Biochemist: The target is a bacterial DUF551 domain-containing protein: MEWIKCISGQMPEDDERYKGKKVINVIATTNKGVVTKVQRIFNDYANIWYWGRICGGMRAWMPLPEPYKEKH

The starting antibody Fv, numbered sequentially along each chain, is: VH: QVQLVQSGGGVVQPRRSLRLSCAASGFTFSDYFMHWVRQAPGKGLEWVAVIRDDGSRKYYADSVKGRFTVSRDNSKNTLYLQMNSLRAEDTSVYYCARTDDLEYDGFNIVYGMATWGQGTLVTVSS VL: QPVLTQPPSASGSPGQRVTISCSGSSSYTDEESVNWYQQLPGTAPKLLIYSNNKRPSGVPDRFSGSKSGTSASLAISGLQSEDEAVYYCAAWFPRVNLGDVFGGGTKLTVL

Co-folded model of the target and the binder:
């Protein structure tokens, strides 16, 4: 998986994978260079998408991998 | 030392205005979201406002929306709260606070207000 | 608007263990991290517990936190007279709030 830059039109809410979701779990690189699991959240009250309380925002994000599954 | 030093409080009449200041030192102020939290005499804590690290977005509690404006000057390391159309129920100690984060293993970013100003009393009375 | 409910008061004797509860609605609190703040008389609040059960540097290990479902708890063991303060739980509800929601506070008296 490649990093997706956090620019207009390329945010998690713009991705077809997450159509209809209001909480999107992703991996992101913060503007401080920390890689973390984070939520892209739609706040119903303020009517905005945001990264919660992560200071400095995000440089890039990528989808979470699928869970490991045992074969049958 | 990380510090937030507040000023600008006082006694004002209803419907008047007041501006609070919160001067930051000992950290890179422009990296942090800043909050205002207030406490009416003998009462609990109430969140008032948050401003994004670059000042681009500001959010308010419903109780103050349209009357209060949070702002920051990153070149002066200073946070402001402009309080207009003041009411008796705005009487409180006002605290500024920094939203702290922990970058300890890349899996948990923790949010708490570990850095607070000393508080500034605002009294609104006729 | 989310609400966090705390008992208005609690008490204990020196050396004892006291717990302070913080209850929220199940639709808002199950997924949220709870912080605890200590406010000594005449001072600004101090972060005591974050992320349900973690202590900032300088907070003694006799302070502990836990969360189960929509209920959170602060425990103070080995109670000391300097623990007499007001304790606030706080949580952030990211779908419906942009700031913290604080509990009403619990005034702890050391007998």
């Amino acid at each position: 998986m490649e990093w997706i830059k956090c620019i207009s039109g390329q945010m998690p809410e713009d991705d077809e994978r997450y159509k209809g979701k209001k909480v999107i779990n992703v991996i992101a690189t913060t503007n401080k260079g920390v890689v973390t699991k984070v939520q892209r959240i739609f706040n119903d009250y303020a009517n905005i998408w945001y990264w919660g309380r992560i200071c400095g925002g995000m440089r890039a994000w990528m989808p979470l991998p699928e869970p490991y599954k045992e074969k049958h | 030392q990380v510090q937030l030093v507040q000023s600008g409080g006082g006694v004002v009449q209803p419907r008047r205005s007041l501006r609070l200041s919160c001067a930051a030192s000992g950290f890179t102020f422009s990296d942090y979201f800043m909050h205002w939290v207030r406490q009416a005499p003998g009462k609990g804590l109430e969140w008032v406002a948050v401003i994004r690290d670059d000042g681009s977005r500001k959010y308010y509690a419903d109780s103050v929306k349209g009357r209060f404006t949070v702002s920051r000057d990153n070149s002066k390391n200073t946070l402001y709260l402009q309080m207009n159309s003041l009411r008796a129920e705005d009487t409180s100690v006002y605290y500024c606070a920094r939203t702290d984060d922990l970058e300890y293993d890349g899996f948990n970013i923790v949010y708490g207000m570990a850095t607070w100003g000393q508080g500034t009393l605002v009294t609104v009375s006729s | 608007q989310p609400v966090l409910t705390q008992p208005p008061s609690a008490s204990g004797s020196p050396g004892q263990r006291v717990t302070i509860s913080c209850s929220g609605s199940s639709s808002y609190t199950d997924e949220e991290s709870v912080n605890w703040y200590q406010q000594l008389p005449g001072t600004a609040p101090k972060l005591l517990i974050y992320s349900n059960n973690k202590r900032p540097s300088g907070v003694p290990d006799r302070f502990s936190g836990s969360k189960s479902g929509t209920s959170a708890s602060l425990a103070i063991s080995g109670l000391q007279s300097e623990d007499e303060a007001v304790y606030y739980c706080a949580a952030w509800f990211p779908r419906v709030n942009l700031g913290d929601v604080f509990g009403g506070g619990t005034k702890l008296t050391v007998l």

How does it sit?

Structural biologist: VL CDR3 lies against target strand residues I41, N43 and Y50 and reaches loop residues D44 and R53. VH CDR3 meets target T36, R53 and I54, while VH CDR1 and CDR2 touch target C55, G56 and I48. Every structure and outcome here, however plausible, is computed rather than measured.

Biochemist: What does VH I109H/VL L98N do, in the two CDR3 loops?

Structural biologist: Predicted binding is reduced, and no reliable pose emerges. VH I109 packs against target T36 and I54, and VL L98 against target N43 and Y50. Polar replacements probably suit these surfaces less well.

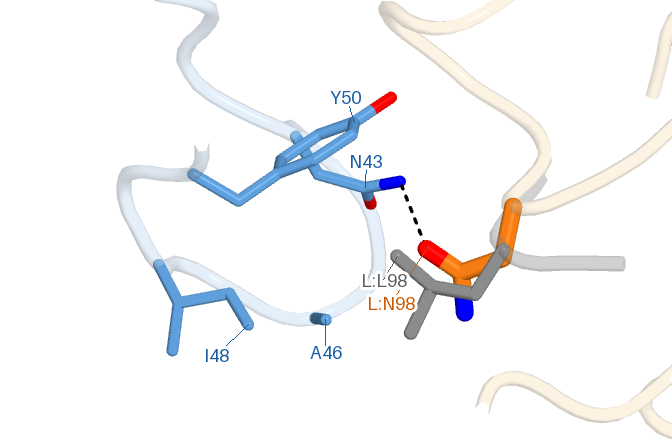
VL L98N near target N43 and Y50, with the old side chain gray, the new one orange and target residues blue. Each close-up shows one of several predicted models, with close polar atoms joined by dashes; the text counts only contacts that most of the models share.

Biochemist: And VH Y32F/VL R95Y?

Structural biologist: Predicted binding is sharply reduced, with the pose uncertain. VH Y32 only grazes target C55, but VL R95 packs against target K22, V23 and I41, hydrogen-bonds to target F42's backbone and salt-bridges target D44. Tyrosine cannot supply that charge, a likely cost.

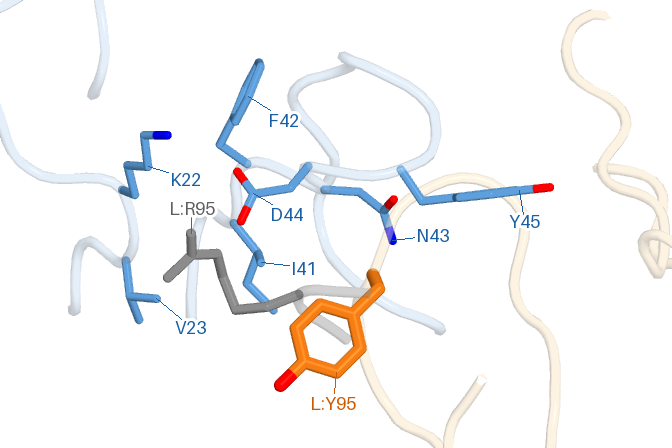
VL R95Y, overlaid on the earlier pose, near target I41, F42 and D44.

Biochemist: What about VH G106R/VL D100E, both in CDR3 loops?

Structural biologist: They reduce predicted binding and leave the placement unclear. VH G106's backbone hydrogen-bonds to target T36, and VL D100 salt-bridges target R53. Arginine may crowd the strand, or the longer acid may misalign.

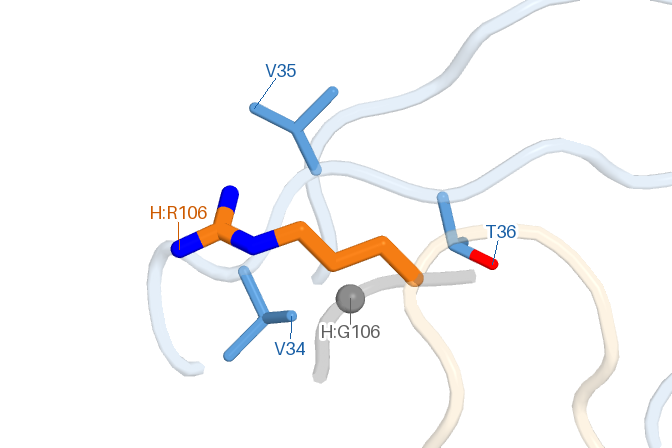
VH G106R beside target V34, V35 and T36.

Biochemist: How does VH H35Y/VL R95N fare?

Structural biologist: Predicted binding is greatly reduced, without a dependable pose. VH H35 sits at the edge of target R53. Asparagine lacks VL R95's reach and charge, again suggesting that the bridge to target D44 matters, though neither arginine change occurs alone.

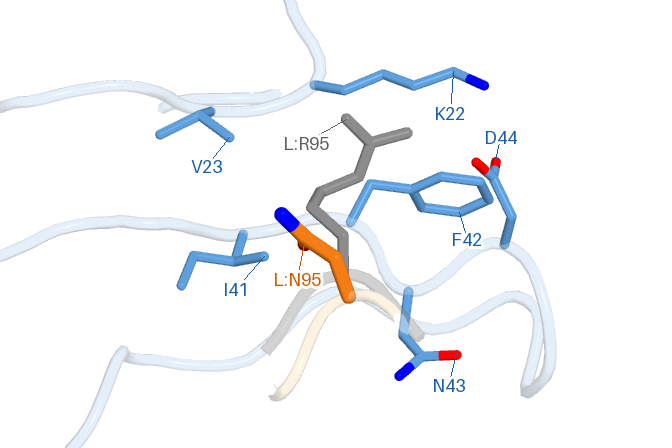
VL R95N near target K22, I41 and D44.

Biochemist: And VH E103D/VL P94G?

Structural biologist: Predicted binding is essentially unchanged. Neither acid at VH 103 holds a target contact. VL G94 keeps the backbone hydrogen bonds to target N43 and Y50, and VL W92 takes over proline's packing on target I41, perhaps compensating. The starting design remains the running best.

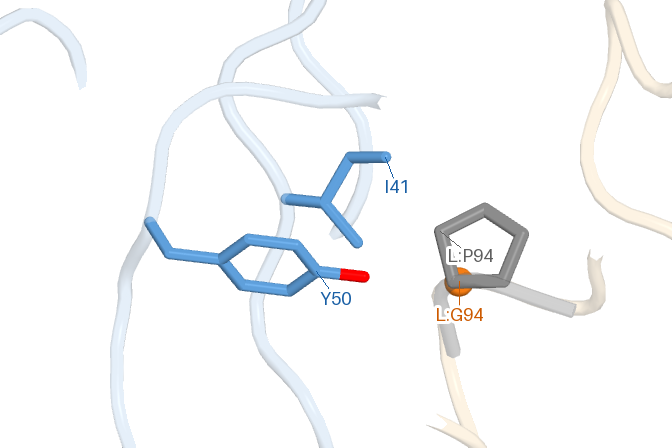
VL P94G beside target I41 and Y50.

Biochemist: What follows from VL G99R/D100E?

Structural biologist: Predicted binding is much reduced, and the pose is unresolved. VL G99 skims target R53, so arginine there could crowd and repel it, undermining the neighbouring acid's salt bridge.

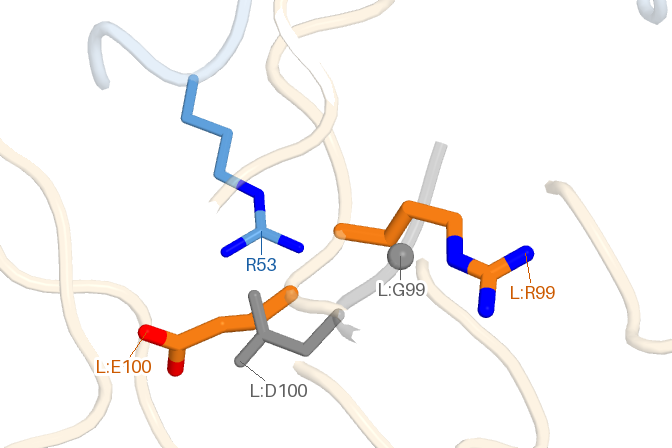
VL G99R/D100E, overlaid on the earlier pose, beside target R53.

Biochemist: And the neutral pair, VL G99Q/D100Q?

Structural biologist: This also reduces predicted binding steeply, with no trustworthy placement. Glutamine cannot salt-bridge target R53, and both steps that replace VL G99 add bulk where space may be tight.

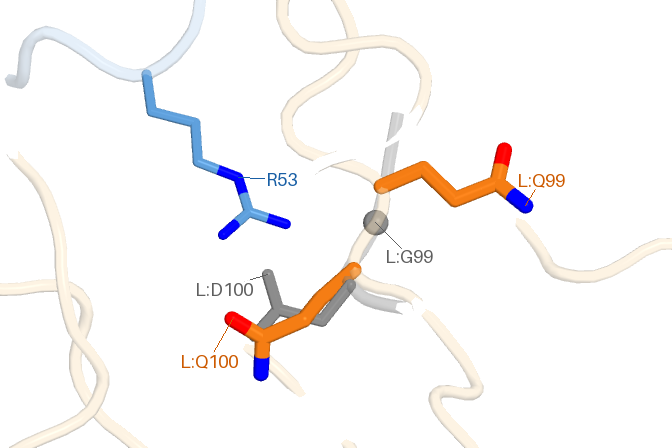
VL G99Q/D100Q, overlaid on the earlier pose, beside target R53.

Biochemist: What about VH F33H/G112D, in CDR1 and CDR3?

Structural biologist: Predicted binding is improved, making this the running best. Histidine keeps phenylalanine's packing on target C55 and adds a hydrogen bond to its backbone. VH D112 brings a negative charge just within reach of target R53, where glycine has no steady contact. Either could help.

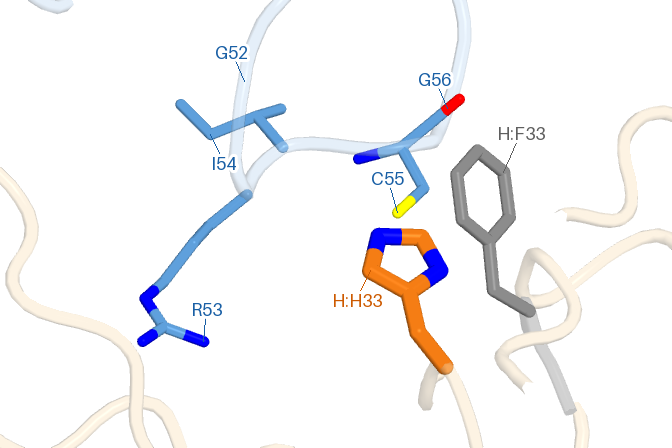
VH F33H near target I54, C55 and G56.

Biochemist: From there, VH Y59N/I109S?

Structural biologist: Predicted binding is severely reduced, and the model cannot settle on a pose. VH Y59, in CDR2, rests on target I48, and VH I109 on target T36. Small polar side chains probably leave those surfaces uncovered.

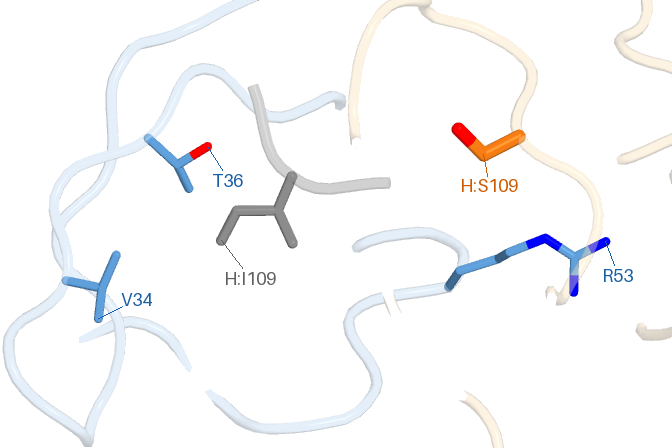
VH I109S, overlaid on the earlier pose, near target V34 and T36.

Biochemist: And VH S30N/D112Y?

Structural biologist: The pair greatly reduces predicted binding. VH 30 has no steady contact either way. Tyrosine removes the charge near target R53 and finds no partner, while VH CDR3 loses hydrogen bonds to target V35 and K37. The acid may help position that loop.

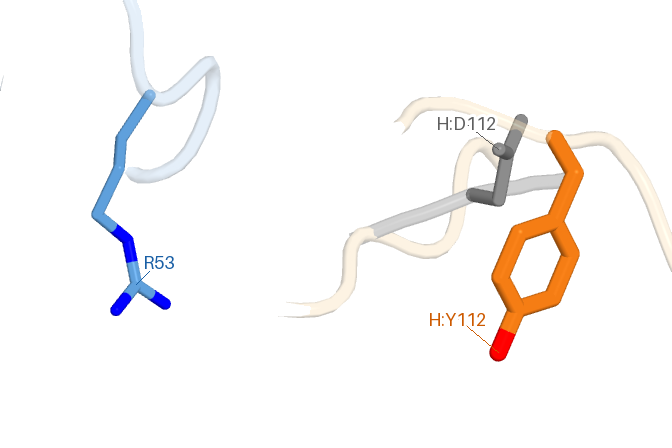
VH D112Y near target R53.

Biochemist: What does VH T99L/VL W92F do, in the CDR3 loops?

Structural biologist: Predicted binding is improved, and both changes join the running best. Leucine packs against target R53, whose long side chain offers a nonpolar surface that threonine does not engage. VL F92 keeps tryptophan's contacts with target Y50, G52 and R53. The added packing is a plausible cause.

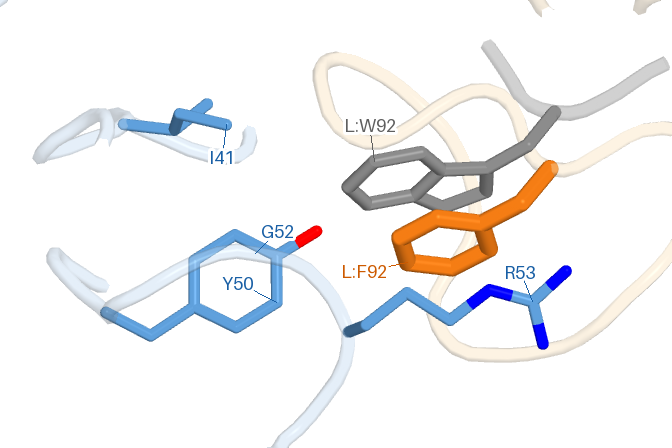
VL W92F against target Y50, G52 and R53.

Biochemist: How about VH Y111D/VL L98A?

Structural biologist: Predicted binding is sharply reduced. VL L98 covers target N43, A46 and Y50, whereas alanine only brushes N43. VH 111 loses its light touch on target R53. The missing leucine bulk looks costly, though other VH contacts vanish too.

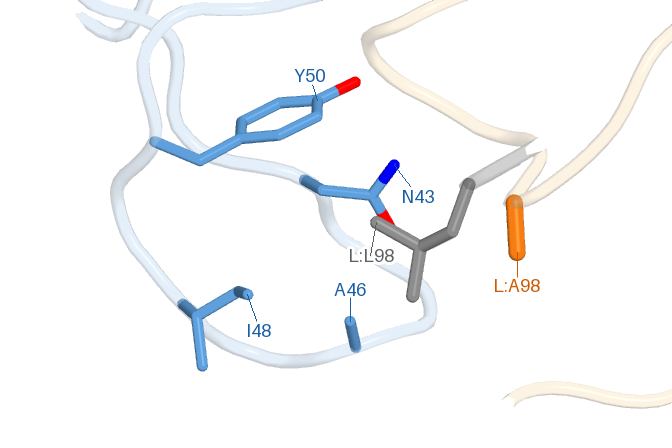
VL L98A near target N43, A46 and Y50.

Biochemist: And VH R52W/VL N97T?

Structural biologist: These improve predicted binding and are carried forward. In CDR2, VH 52 trades packing on target G56 for an aromatic contact with target Y50. VL T97 keeps the backbone hydrogen bond to target N43 but loses that to target Y50. VH R57 and K65 gain hydrogen bonds to target W49 and Y45, suggesting a snugger fit.

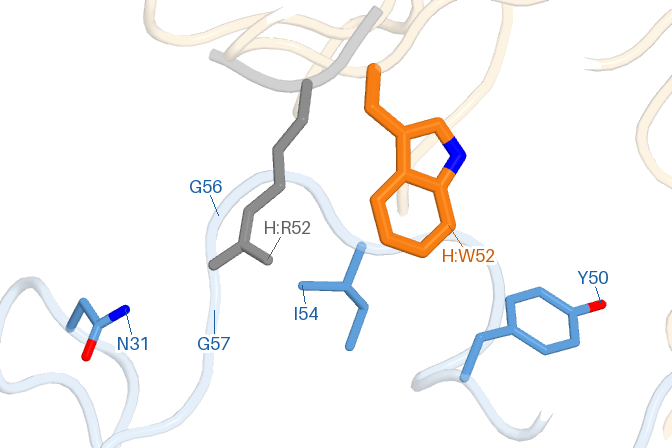
VH R52W near target Y50, I54 and G56.

Biochemist: What about VH Y32V/VL E31D, in the CDR1 loops?

Structural biologist: Predicted binding is about the same, so neither is kept. Valine, like tyrosine, just reaches target C55. Aspartate turns a faint contact with target Q39 into a hydrogen bond, without evident benefit.

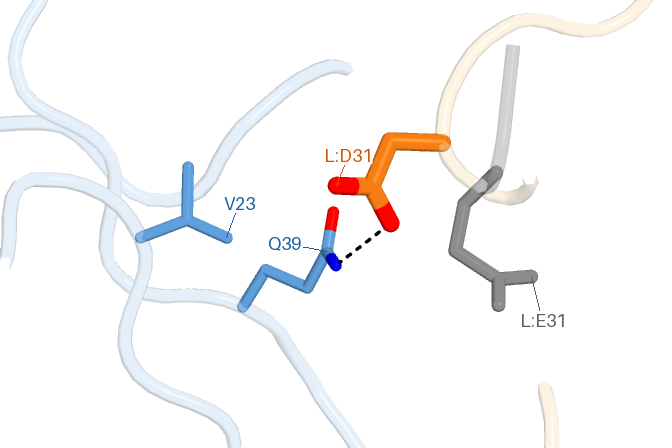
VL E31D near target V23 and Q39.

Biochemist: And VH I109L/VL V96L?

Structural biologist: They leave predicted binding effectively unchanged, and the running best stands. VH 109 swaps packing on target T36 for a backbone hydrogen bond to it. VL 96 stays at the fringe of target N43 and Y45. Similar hydrophobic side chains seem tolerated.

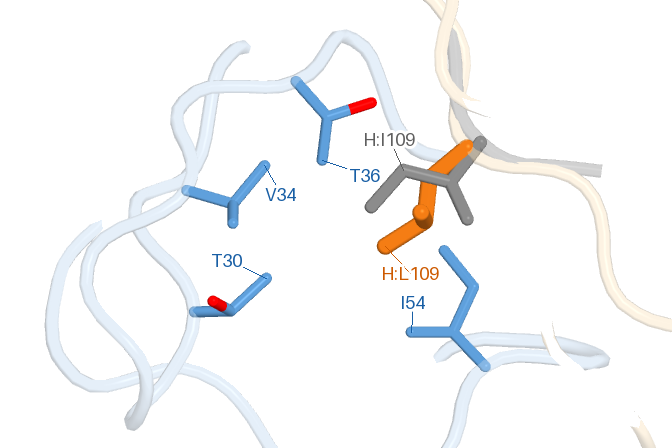
VH I109L near target V34, T36 and I54.

Biochemist: How does VH Y59L/F107Q compare?

Structural biologist: Predicted binding holds roughly level, and neither carries forward. Leucine still covers target I48, though not A46. Glutamine loses packing on target K37 but keeps the backbone hydrogen bonds to target T36 and K37, which need no aromatic ring.

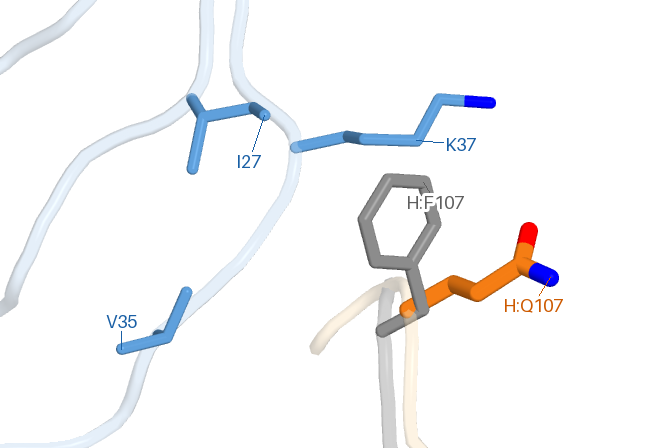
VH F107Q near target V35 and K37.

Biochemist: And VH G106N/Y111G?

Structural biologist: Predicted binding is reduced. VH Y111 now packs across target R53, I54 and C55, and glycine's backbone hydrogen bonds to R53 apparently cannot replace that. VH 106 also loses its slight contact with target V35, and VH Y104 lets go of target V34 and V35.

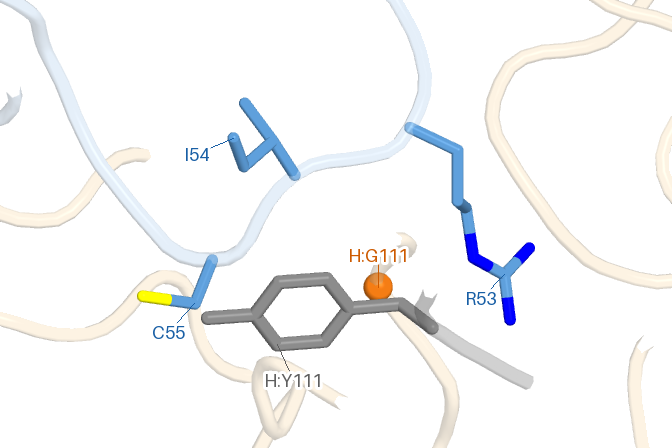
VH Y111G beside target R53, I54 and C55.

Biochemist: Which design comes out best overall?

Structural biologist: The one carrying VH F33H/R52W/T99L/G112D and VL W92F/N97T: VH: QVQLVQSGGGVVQPRRSLRLSCAASGFTFSDYHMHWVRQAPGKGLEWVAVIWDDGSRKYYADSVKGRFTVSRDNSKNTLYLQMNSLRAEDTSVYYCARLDDLEYDGFNIVYDMATWGQGTLVTVSS VL: QPVLTQPPSASGSPGQRVTISCSGSSSYTDEESVNWYQQLPGTAPKLLIYSNNKRPSGVPDRFSGSKSGTSASLAISGLQSEDEAVYYCAAFFPRVTLGDVFGGGTKLTVL

Its predicted binding is greatly improved over the start, with a confidently modelled interface in which VH D112 salt-bridges target R53.

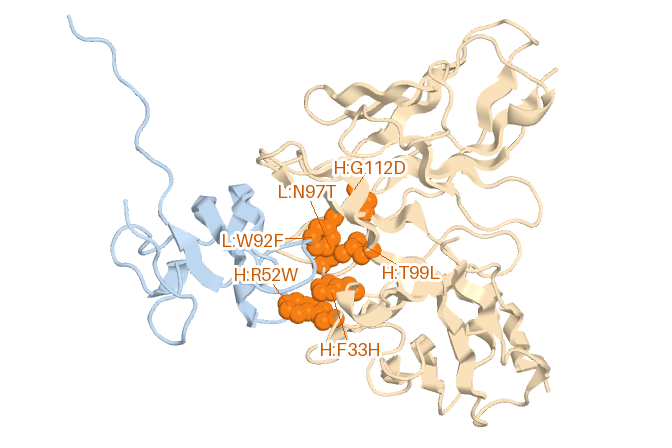
The final complex, with the target pale blue, the binder pale orange and changed side chains as orange spheres.

Biochemist: So what does this target want?

Structural biologist: The predictions favor surrounding target R53 with acids at VL 100 and VH 112, and with packing from VH L99 and Y111. Target Y50 suits aromatics at VH 52 and VL 92, plus leucine at VL 98. Target D44 pairs with VL R95, and target C55 with VH H33, which can both pack and hydrogen-bond. VH 59 and 109 seem to need sizeable hydrophobic side chains, while VH 107 and VL 94 appear to work mainly through their backbones.

They disfavor removing those charges, making the packing residues small or polar, and enlarging VL G99 or VH G106. Since every step pairs two changes, each residue's share remains an inference.